# Designing a nanobody against a Litorimonas S24 family peptidase

The target is an S24 family peptidase from Litorimonas, possibly just one domain of it: MLSAIKVEGDSMSPTLCNGDYIVIIKPRSIRAGLIFVINHPRLGCIVKRLETIGESELWFKGDNPISTSSLKIGPVQQEMLRGRAILAITPKGIKRL

The starting nanobody, numbered sequentially rather than by an antibody scheme: QVQLVESGGSLVQPGGSLRLSCAASGRISGIIEEGWFRQAPGKEREFVAAIDNRSGNPNYADSAKGRFTLSRDNTKNTVYLQMNSLKPDDTAVYYCAALARVKYNGQNIPRVYWGQGTQVTVSS

Predicted complex (target, then binder):
């Protein structure tokens, strides 16, 4: 099942810009470098790139170097993953993620 | 065995300023980010600010923006949190933290190092 989500904010800029849409799939493959939508208990629904994988936790970061901190996000559990982002739909077209 | 050690916590009047320091007792390799959290009595520990080790770019919680400045002195391996325009709501124990990628069983895994905390009290 494919789902689409609107990107809000600039934490993934320039990879994803405010107002872009992303297509997500079930998060079956979990590898560093992939982009995920996270249901975060404190931050809400956020989109971030997986930076490092620990024994029982995942650490994420935004692509925008000035707006998102891995420490601010904190450790993420796999059950918090809503989906893996695979495509971006932008005013300039569709791009693969 | 590496420990983070905070200093600079004090009692200060509203509107005052403090500078917190965080130094490591030894070398931490693989540092990704360094920063500060705080915990007020009866509340959960919350993010204050962090600086990315590679880019040097700081990130701040909304409550800290415009009042707090995070900086790093690479020659002293020390992170500073300059806190201006302090308010009673800033009263908390402030903890230094470092996120690092460390080797374990041939794999690089994330680890967070914490300091023991320094008390900041903003009261008249």
């Amino acid at each position: 099942m494919l789902s689409a989500i609107k990107v809000e904010g600039d934490s993934m800029s320039p990879t994803l810009c405010n107002g872009d849409y992303i297509v997500i799939i079930k998060p079956r493959s979990i590898r560093a470098g992939l982009i995920f939508v996270i249901n975060h208990p404190r931050l809400g629904c956020i989109v971030k790139r997986l930076e490092t994988i620990g024994e029982s936790e995942l650490w994420f970061k935004g692509d925008n170097p000035i707006s998102t901190s891995s420490l601010k996000i904190g450790p993420v559990q796999q059950e918090m993953l809503r989906g893996r982002a695979i495509l971006a739909i932008t005013p300039k077209g569709i791009k693969r993620l | 065995q590496v420990q983070l050690v905070e200093s600079g916590g004090s009692l200060v009047q509203p509107g005052g300023s403090l500078r917190l320091s965080c130094a490591a007792s030894g070398r931490i390799s693989g540092i990704i980010e360094e920063g500060w959290f705080r915990q007020a009595p009866g509340k959960e520990r919350e993010f204050v600010a962090a600086i990315d080790n590679r880019s040097g770019n700081p990130n701040y919680a909304d409550s800290a923006k415009g009042r707090f400045t995070l900086s790093r002195d690479n020659t002293k391996n020390t992170v500073y949190l300059q806190m201006n325009s302090l308010k009673p709501d800033d009263t908390a124990v402030y903890y230094c933290a470092a996120l690092a990628r460390v080797k374990y069983n041939g794999q690089n895994i994330p680890r967070v190092y914490w300091g023991q905390g320094t008390q900041v009290t903003v009261s008249s």

All structures and effects described here are computed predictions, and real binding may differ.

## CDR1 and CDR2

What do I32->V and G35->N do in the binder's CDR1? The mutant ranks about level with the start, which remains the parent sequence. Shortening residue 32 removes a faint contact with the target's E51 and T52. Where glycine only grazed the target's L71, N35 rests against it and hydrogen-bonds to S69. However, the binder's E33 loses its salt bridge to the target's K61, and framework residue F47 leaves S69 and L71, so gains and losses may cancel.

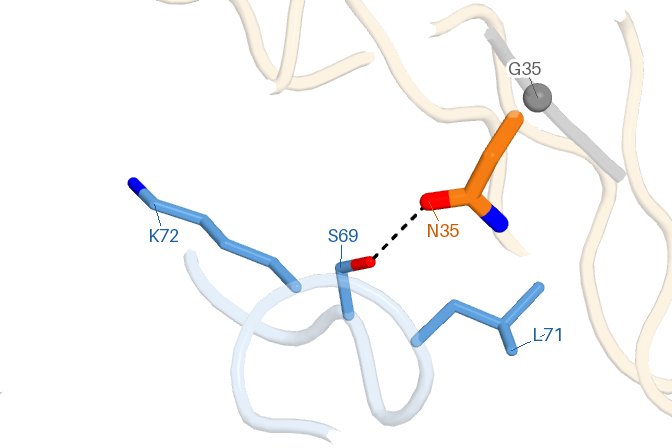
G35->N near the target's S69, L71 and K72, with the old side chain gray, the new one orange and the target blue. Each close-up shows one of several predicted models, with close polar atoms joined by dashes; the description keeps to bonds found in a majority of the models.

What if I32->V is paired with D52->K in CDR2? This mutant ranks better and becomes the parent sequence. V32 stays marginal, just brushing the target's E51. The binder's D52 formed a salt bridge with the target's K61, whereas the longer lysine hydrogen-bonds to the backbone of T68, in a target loop. E33 also loses its bridge to K61, so that charge pairing looks dispensable. Lysine is the likelier contributor, though neither mutation is tested alone.

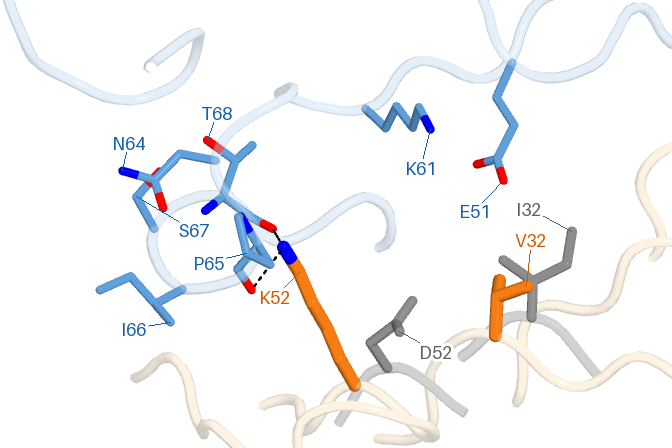
D52->K and I32->V, with target residues including E51, K61 and T68.

## CDR3 and the neighboring loops

How does CDR3 take R101->V and P110->I? The mutant ranks far worse. R101 lay against the target's E51 and T52 and formed a salt bridge with E51, which the short, neutral valine scarcely reaches. P110 covered the target's T52, I53, G54 and W59, but isoleucine keeps only T52 and W59. Thinning both contacts with these strands at once may explain the drop.

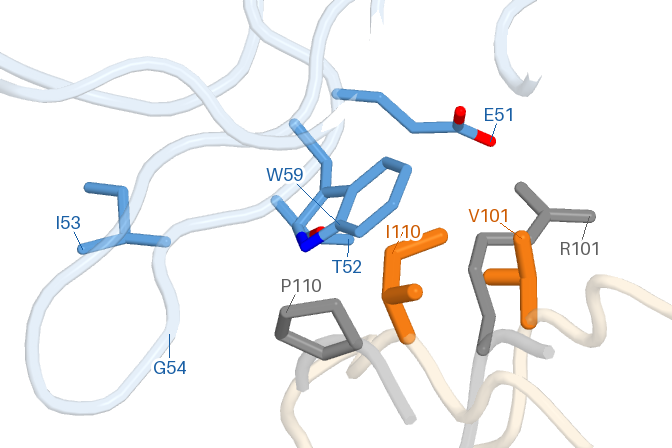
P110->I and R101->V beside the target's E51, T52, I53, G54 and W59.

What about G35->Y in CDR1 with V112->I in CDR3? By the model, this mutant is much less likely to bind. In the parent sequence, G35 sits at the edge of the target's L71, and V112 leans on its W59. The mutant cannot be placed reliably, so its contacts are unknown. A tyrosine ring might not fit where glycine sat, but that is a guess.

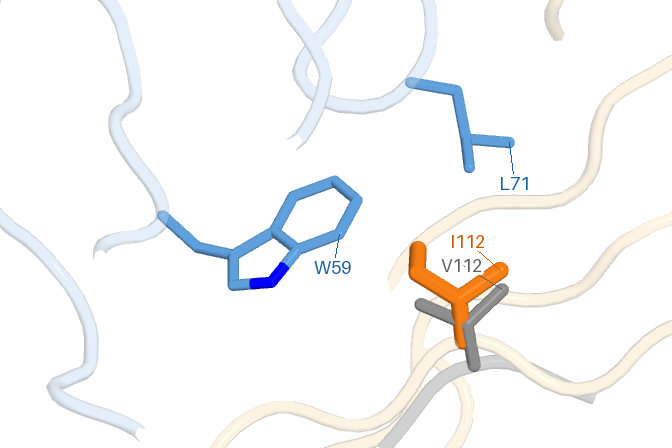
V112->I laid onto the parent's pose, near the target's W59 and L71.

Next, what comes of K52->I and N59->Q, both in CDR2? The ranking falls a long way. Isoleucine touches the target's S69 but has no side-chain donor to replace lysine's bond to the T68 backbone. Glutamine keeps asparagine's bond to the target's S67 backbone, adds one to the S69 backbone and reaches T68. Meanwhile, the binder's L99 loses the target's W59 and R101 loses T52, suggesting that local gains come at the expense of the fit elsewhere.

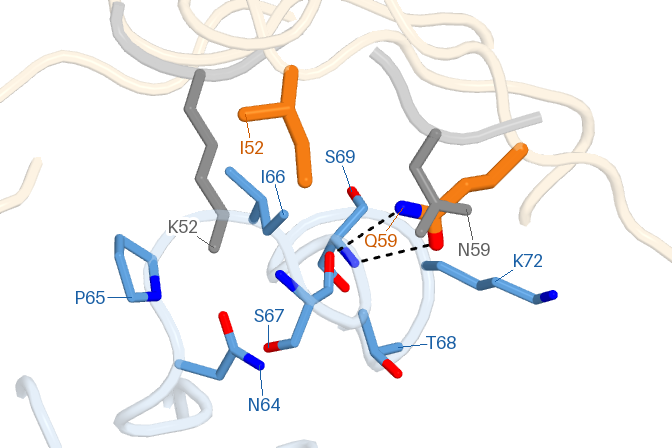
N59->Q and K52->I along the target's N64 to S69, with K72 also drawn.

Does it matter if CDR1 takes E34->D and CDR3 takes I109->D? It does: the mutant ranks much lower. Residue 34 only skims the target's L71 before and after. Residue 109 goes from grazing the target's I53 to grazing G54 and E55 too. These contacts do not explain so large a drop, although a new negative charge near E55 could be unfavorable.

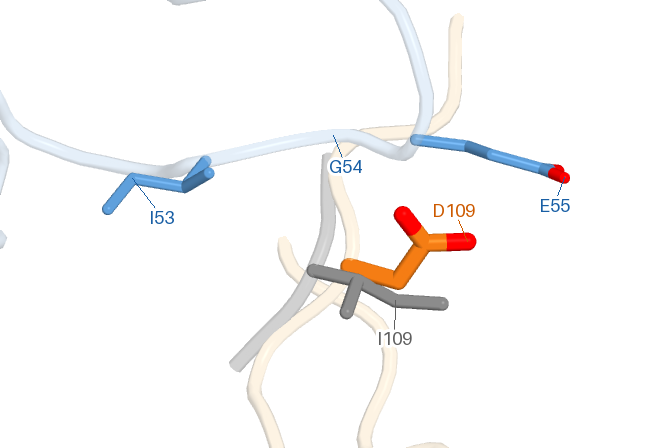
I109->D beside the target's I53, G54 and E55.

## The strand face around the target's E51 and W59

How do L99->I and R101->Q fare in CDR3? They leave the mutant far less likely to bind, by the model. L99 spanned the target's W59 and L71, while isoleucine, which branches closer to the backbone, meets S70 and L71 and gives up W59. Glutamine makes only slight contact with the target's E51, without the salt bridge. The binder's W114 picks up W59, apparently too little compensation.

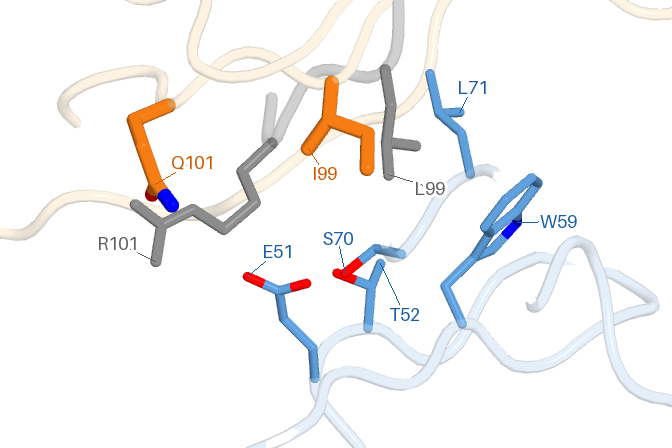
L99->I and R101->Q with the target's E51, T52, W59, S70 and L71.

And L99->M, together with S55->I in CDR2? This mutant ranks far below the parent sequence. Flexible methionine keeps the target's W59 and L71 and adds S70, while residue 55 loses a faint contact with P65. Elsewhere, the binder's N57, R101 and P110 slip off the target's I66, T52 and I53, respectively. Those losses may matter, as may an oily isoleucine with nothing steady to rest on.

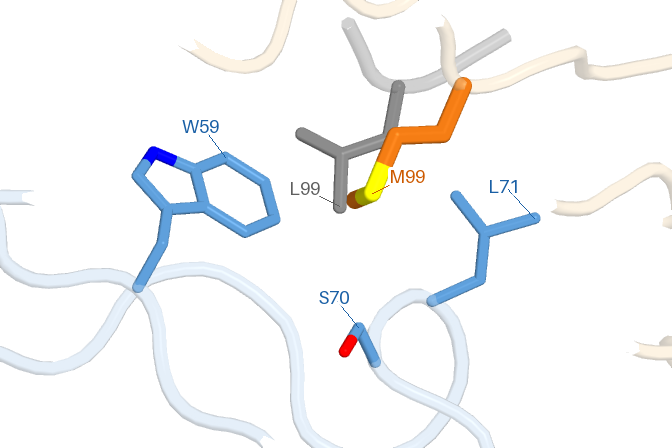
L99->M among the target's W59, S70 and L71.

What happens with R101->P and P110->V in CDR3? The ranking is essentially unchanged, and the parent sequence stays. P101 makes no lasting contact with the target. V110 keeps the target's T52 and W59 and, since valine has the backbone NH that proline lacks, can form a backbone hydrogen bond with I53. The binder's K52 takes over the salt bridge to the target's E51 and bonds to S70. These replacements may explain why losing arginine is tolerated here.

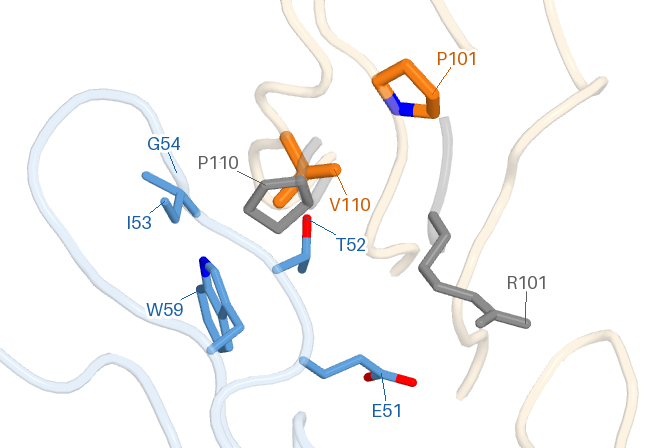
P110->V and R101->P beside the target's E51 to G54 and W59.

## The target's long loop and strand edge

Where does E34->F in CDR1 with N59->Q in CDR2 land? It ranks far worse than the parent sequence. F34, like the glutamate, is only just in reach of the target's L71. Q59 again bonds to the backbone of the target's S67 and S69, but K52 shifts its bond from T68 to S67, and L99 loses the target's W59. That loss appears in both Q59 mutants, hinting that the longer amide nudges the binder out of position.

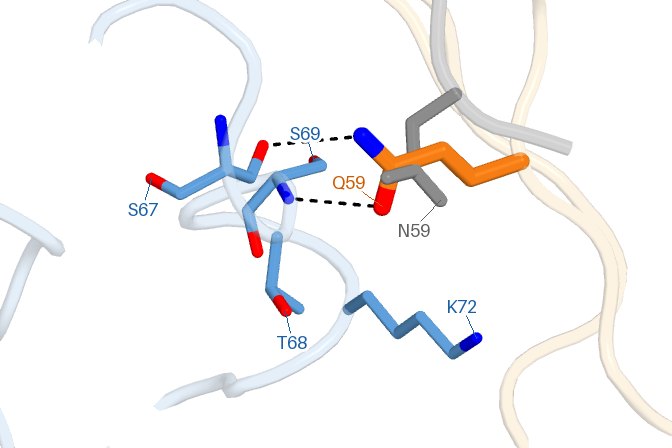
N59->Q with the target's S67, T68, S69 and K72.

What is the effect of A97->M and P110->L in CDR3? The model makes this mutant much less likely to bind. In the parent sequence, A97 lightly touches the target's L71, and P110 sits over T52 to G54 and W59. Both replacements are larger and could crowd the interface, but without a trustworthy placement for the mutant, the cause stays open.

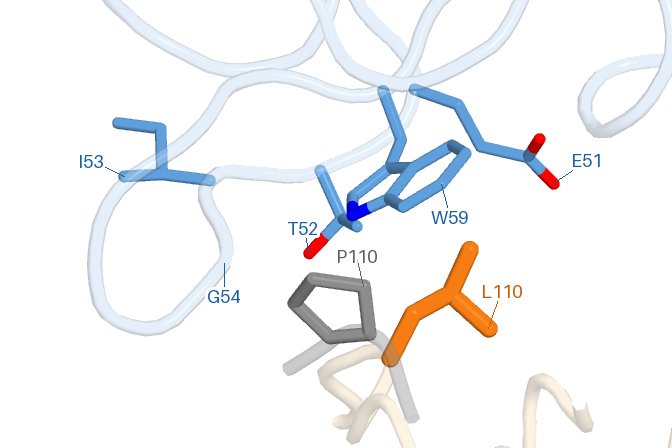
P110->L near the target's E51 to G54 and W59.

How does CDR2 respond to A50->S and K52->L? The mutant ranks much lower. S50 keeps alanine's contact with the target's L71 and adds a hydrogen bond to S69. L52 exchanges the bond to the target's T68 backbone for contact with I66. The binder also loses its N59 bond to S67 and its L99 contact with W59. Together with the isoleucine mutant, this suggests that a branched hydrophobic residue at binder position 52 suits the polar loop poorly.

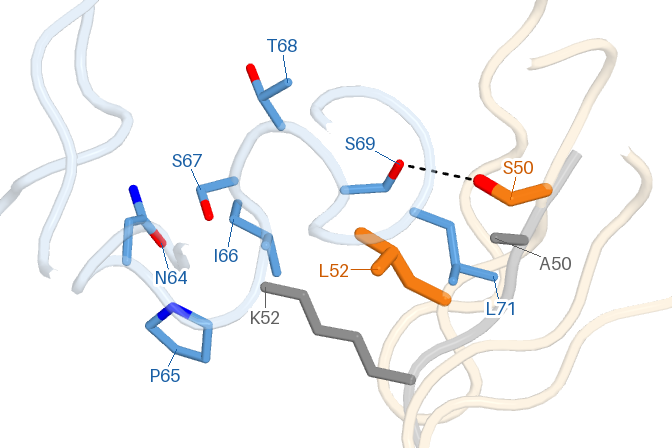
K52->L and A50->S beside the target's N64 to S69 and L71.

What if P110->L comes with N108->P, also in CDR3? The result ranks far worse. Residue 108 stays peripheral, grazing the target's T52 but no longer I53. Leucine holds T52 and W59 but lets go of I53 and G54, without the backbone bond seen for valine. The binder's R111 gains a salt bridge to the target's E55, so the loop seems to settle differently, perhaps distorted by moving its proline.

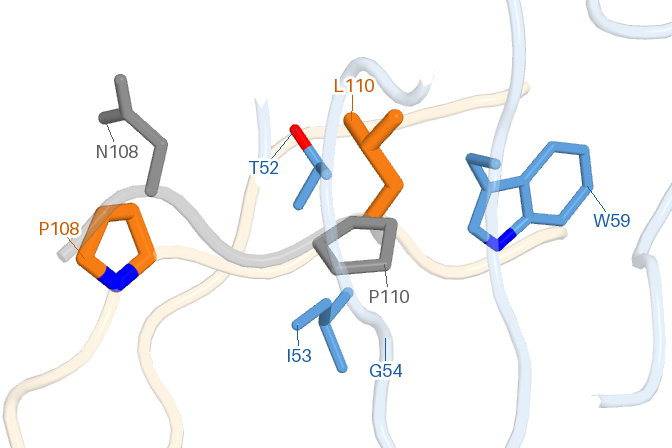
P110->L and N108->P with the target's T52, I53, G54 and W59.

## Around the target's W59 and L71

What do N108->I and V112->R bring to CDR3? This mutant ranks higher and is the new parent sequence. Residue 108 loses its faint contacts with the target. Valine reached only the target's W59, but arginine extends across W59, L71 and P75, and the binder's A97 now rests on L71 too. Arginine's long chain and flat tip can cover nonpolar surface, which plausibly outweighs losing F47's contact with L71 and K52's bond to T68. Its contribution is not isolated, however.

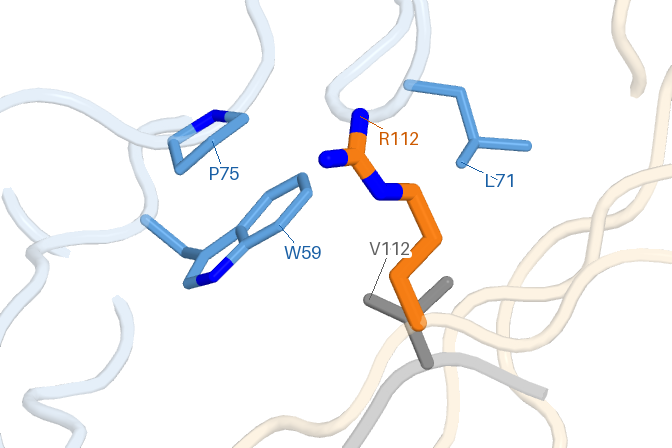
V112->R with the target's W59, L71 and P75.

How about R101->Y and I109->Q in the same loop? By the model, binding is about as likely as before, so neither is kept. Tyrosine replaces the salt bridge to the target's E51 with a hydrogen bond and lies against E51 and T52. Q109 stays at the fringe, near the target's I53 to E55. A neutral residue can apparently serve at 101.

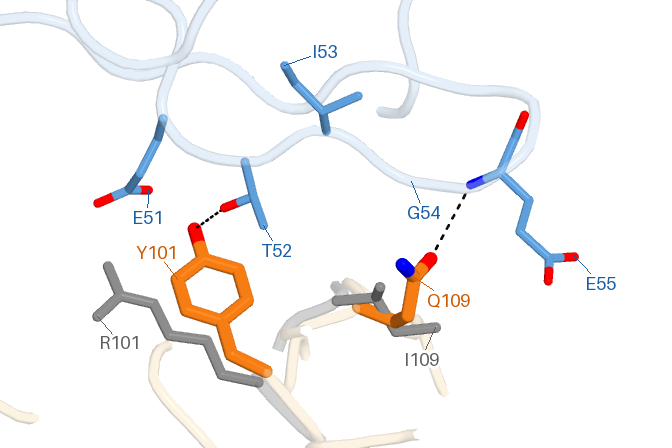
R101->Y and I109->Q along the target's E51 to E55.

What follows from E34->Y in CDR1 and L99->Y in CDR3? The mutant ranks better, and both mutations join the parent sequence. Y34 still only skims the target's L71. Y99 keeps leucine's contacts with W59 and L71, adds E51 and S70, and hydrogen-bonds to E51 and T52. R101 loses its salt bridge but lies against E51, and K52 regains the T68 backbone. A ring with a polar tip seems well matched to this mixed surface, though Y34 may contribute indirectly.

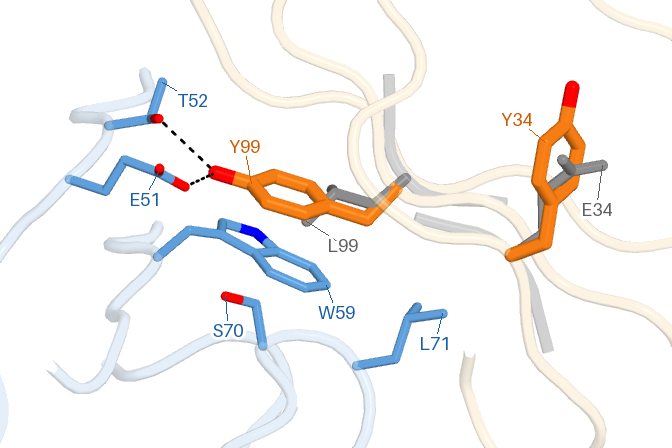
L99->Y and E34->Y with the target's E51, T52, W59, S70 and L71.

What about N57->G in CDR2 with Y99->K in CDR3? The mutant ranks far lower, and the model finds no dependable position for it. In the parent sequence, N57 bonds to the target's P65 backbone and touches I66, while Y99 links the strands to the short helix carrying L71. Glycine removes the amide and lysine removes the ring, so either could be responsible.

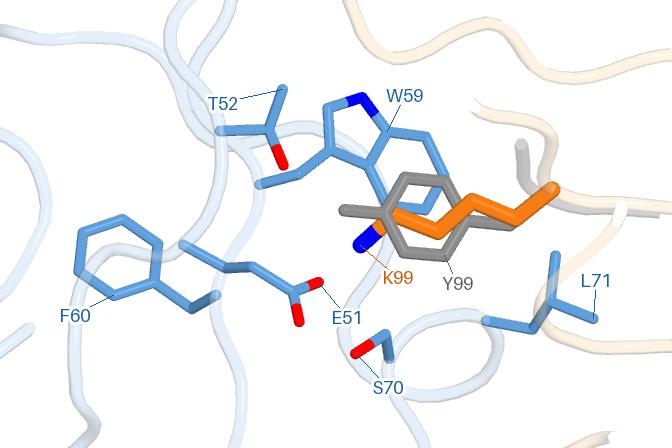
Y99->K laid onto the parent's pose, with target residues including E51, T52, W59 and L71.

## What this target wants

The best design carries I32->V, E34->Y, D52->K, L99->Y, N108->I and V112->R. It ranks far above the start, with a confidently predicted interface.

Its sequence is: QVQLVESGGSLVQPGGSLRLSCAASGRISGIVEYGWFRQAPGKEREFVAAIKNRSGNPNYADSAKGRFTLSRDNTKNTVYLQMNSLKPDDTAVYYCAAYARVKYNGQIIPRRYWGQGTQVTVSS

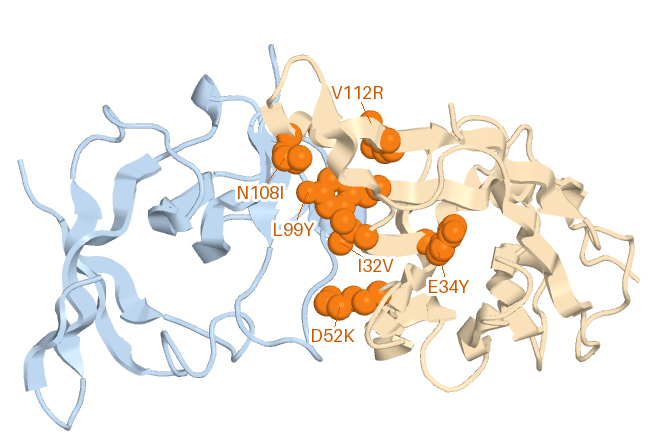
The final complex, with the target pale blue, the binder pale orange and side chains that differ from the start as orange spheres.

The predictions favor broad coverage of the target's W59 and L71. Binder position 99 does best with tyrosine, which also bonds to E51 and T52, and 112 with a long arginine that reaches P75. Compact P110 covers the target's T52 to G54 and W59, while F37 and A50 flank L71 and F47 meets S69 and K72. Position 101 is more forgiving, with arginine or tyrosine both lying against E51 and T52.

Along the target's P65 to L71, the predictions favor polar side chains that bond to backbone: the binder's E33, K52, N57 and N59. Salt bridges to K61 and E51 appear optional.

Mutations always came in pairs, so the cautions are tentative. The model disfavors mutants with isoleucine or leucine at binder position 52 or 110, glutamine at 59, aspartate at 109, bulky residues at 35 or 97, or isoleucine, methionine or lysine at 99. Above all, it suggests avoiding a new local hydrogen bond that comes at the cost of contact with the target's W59.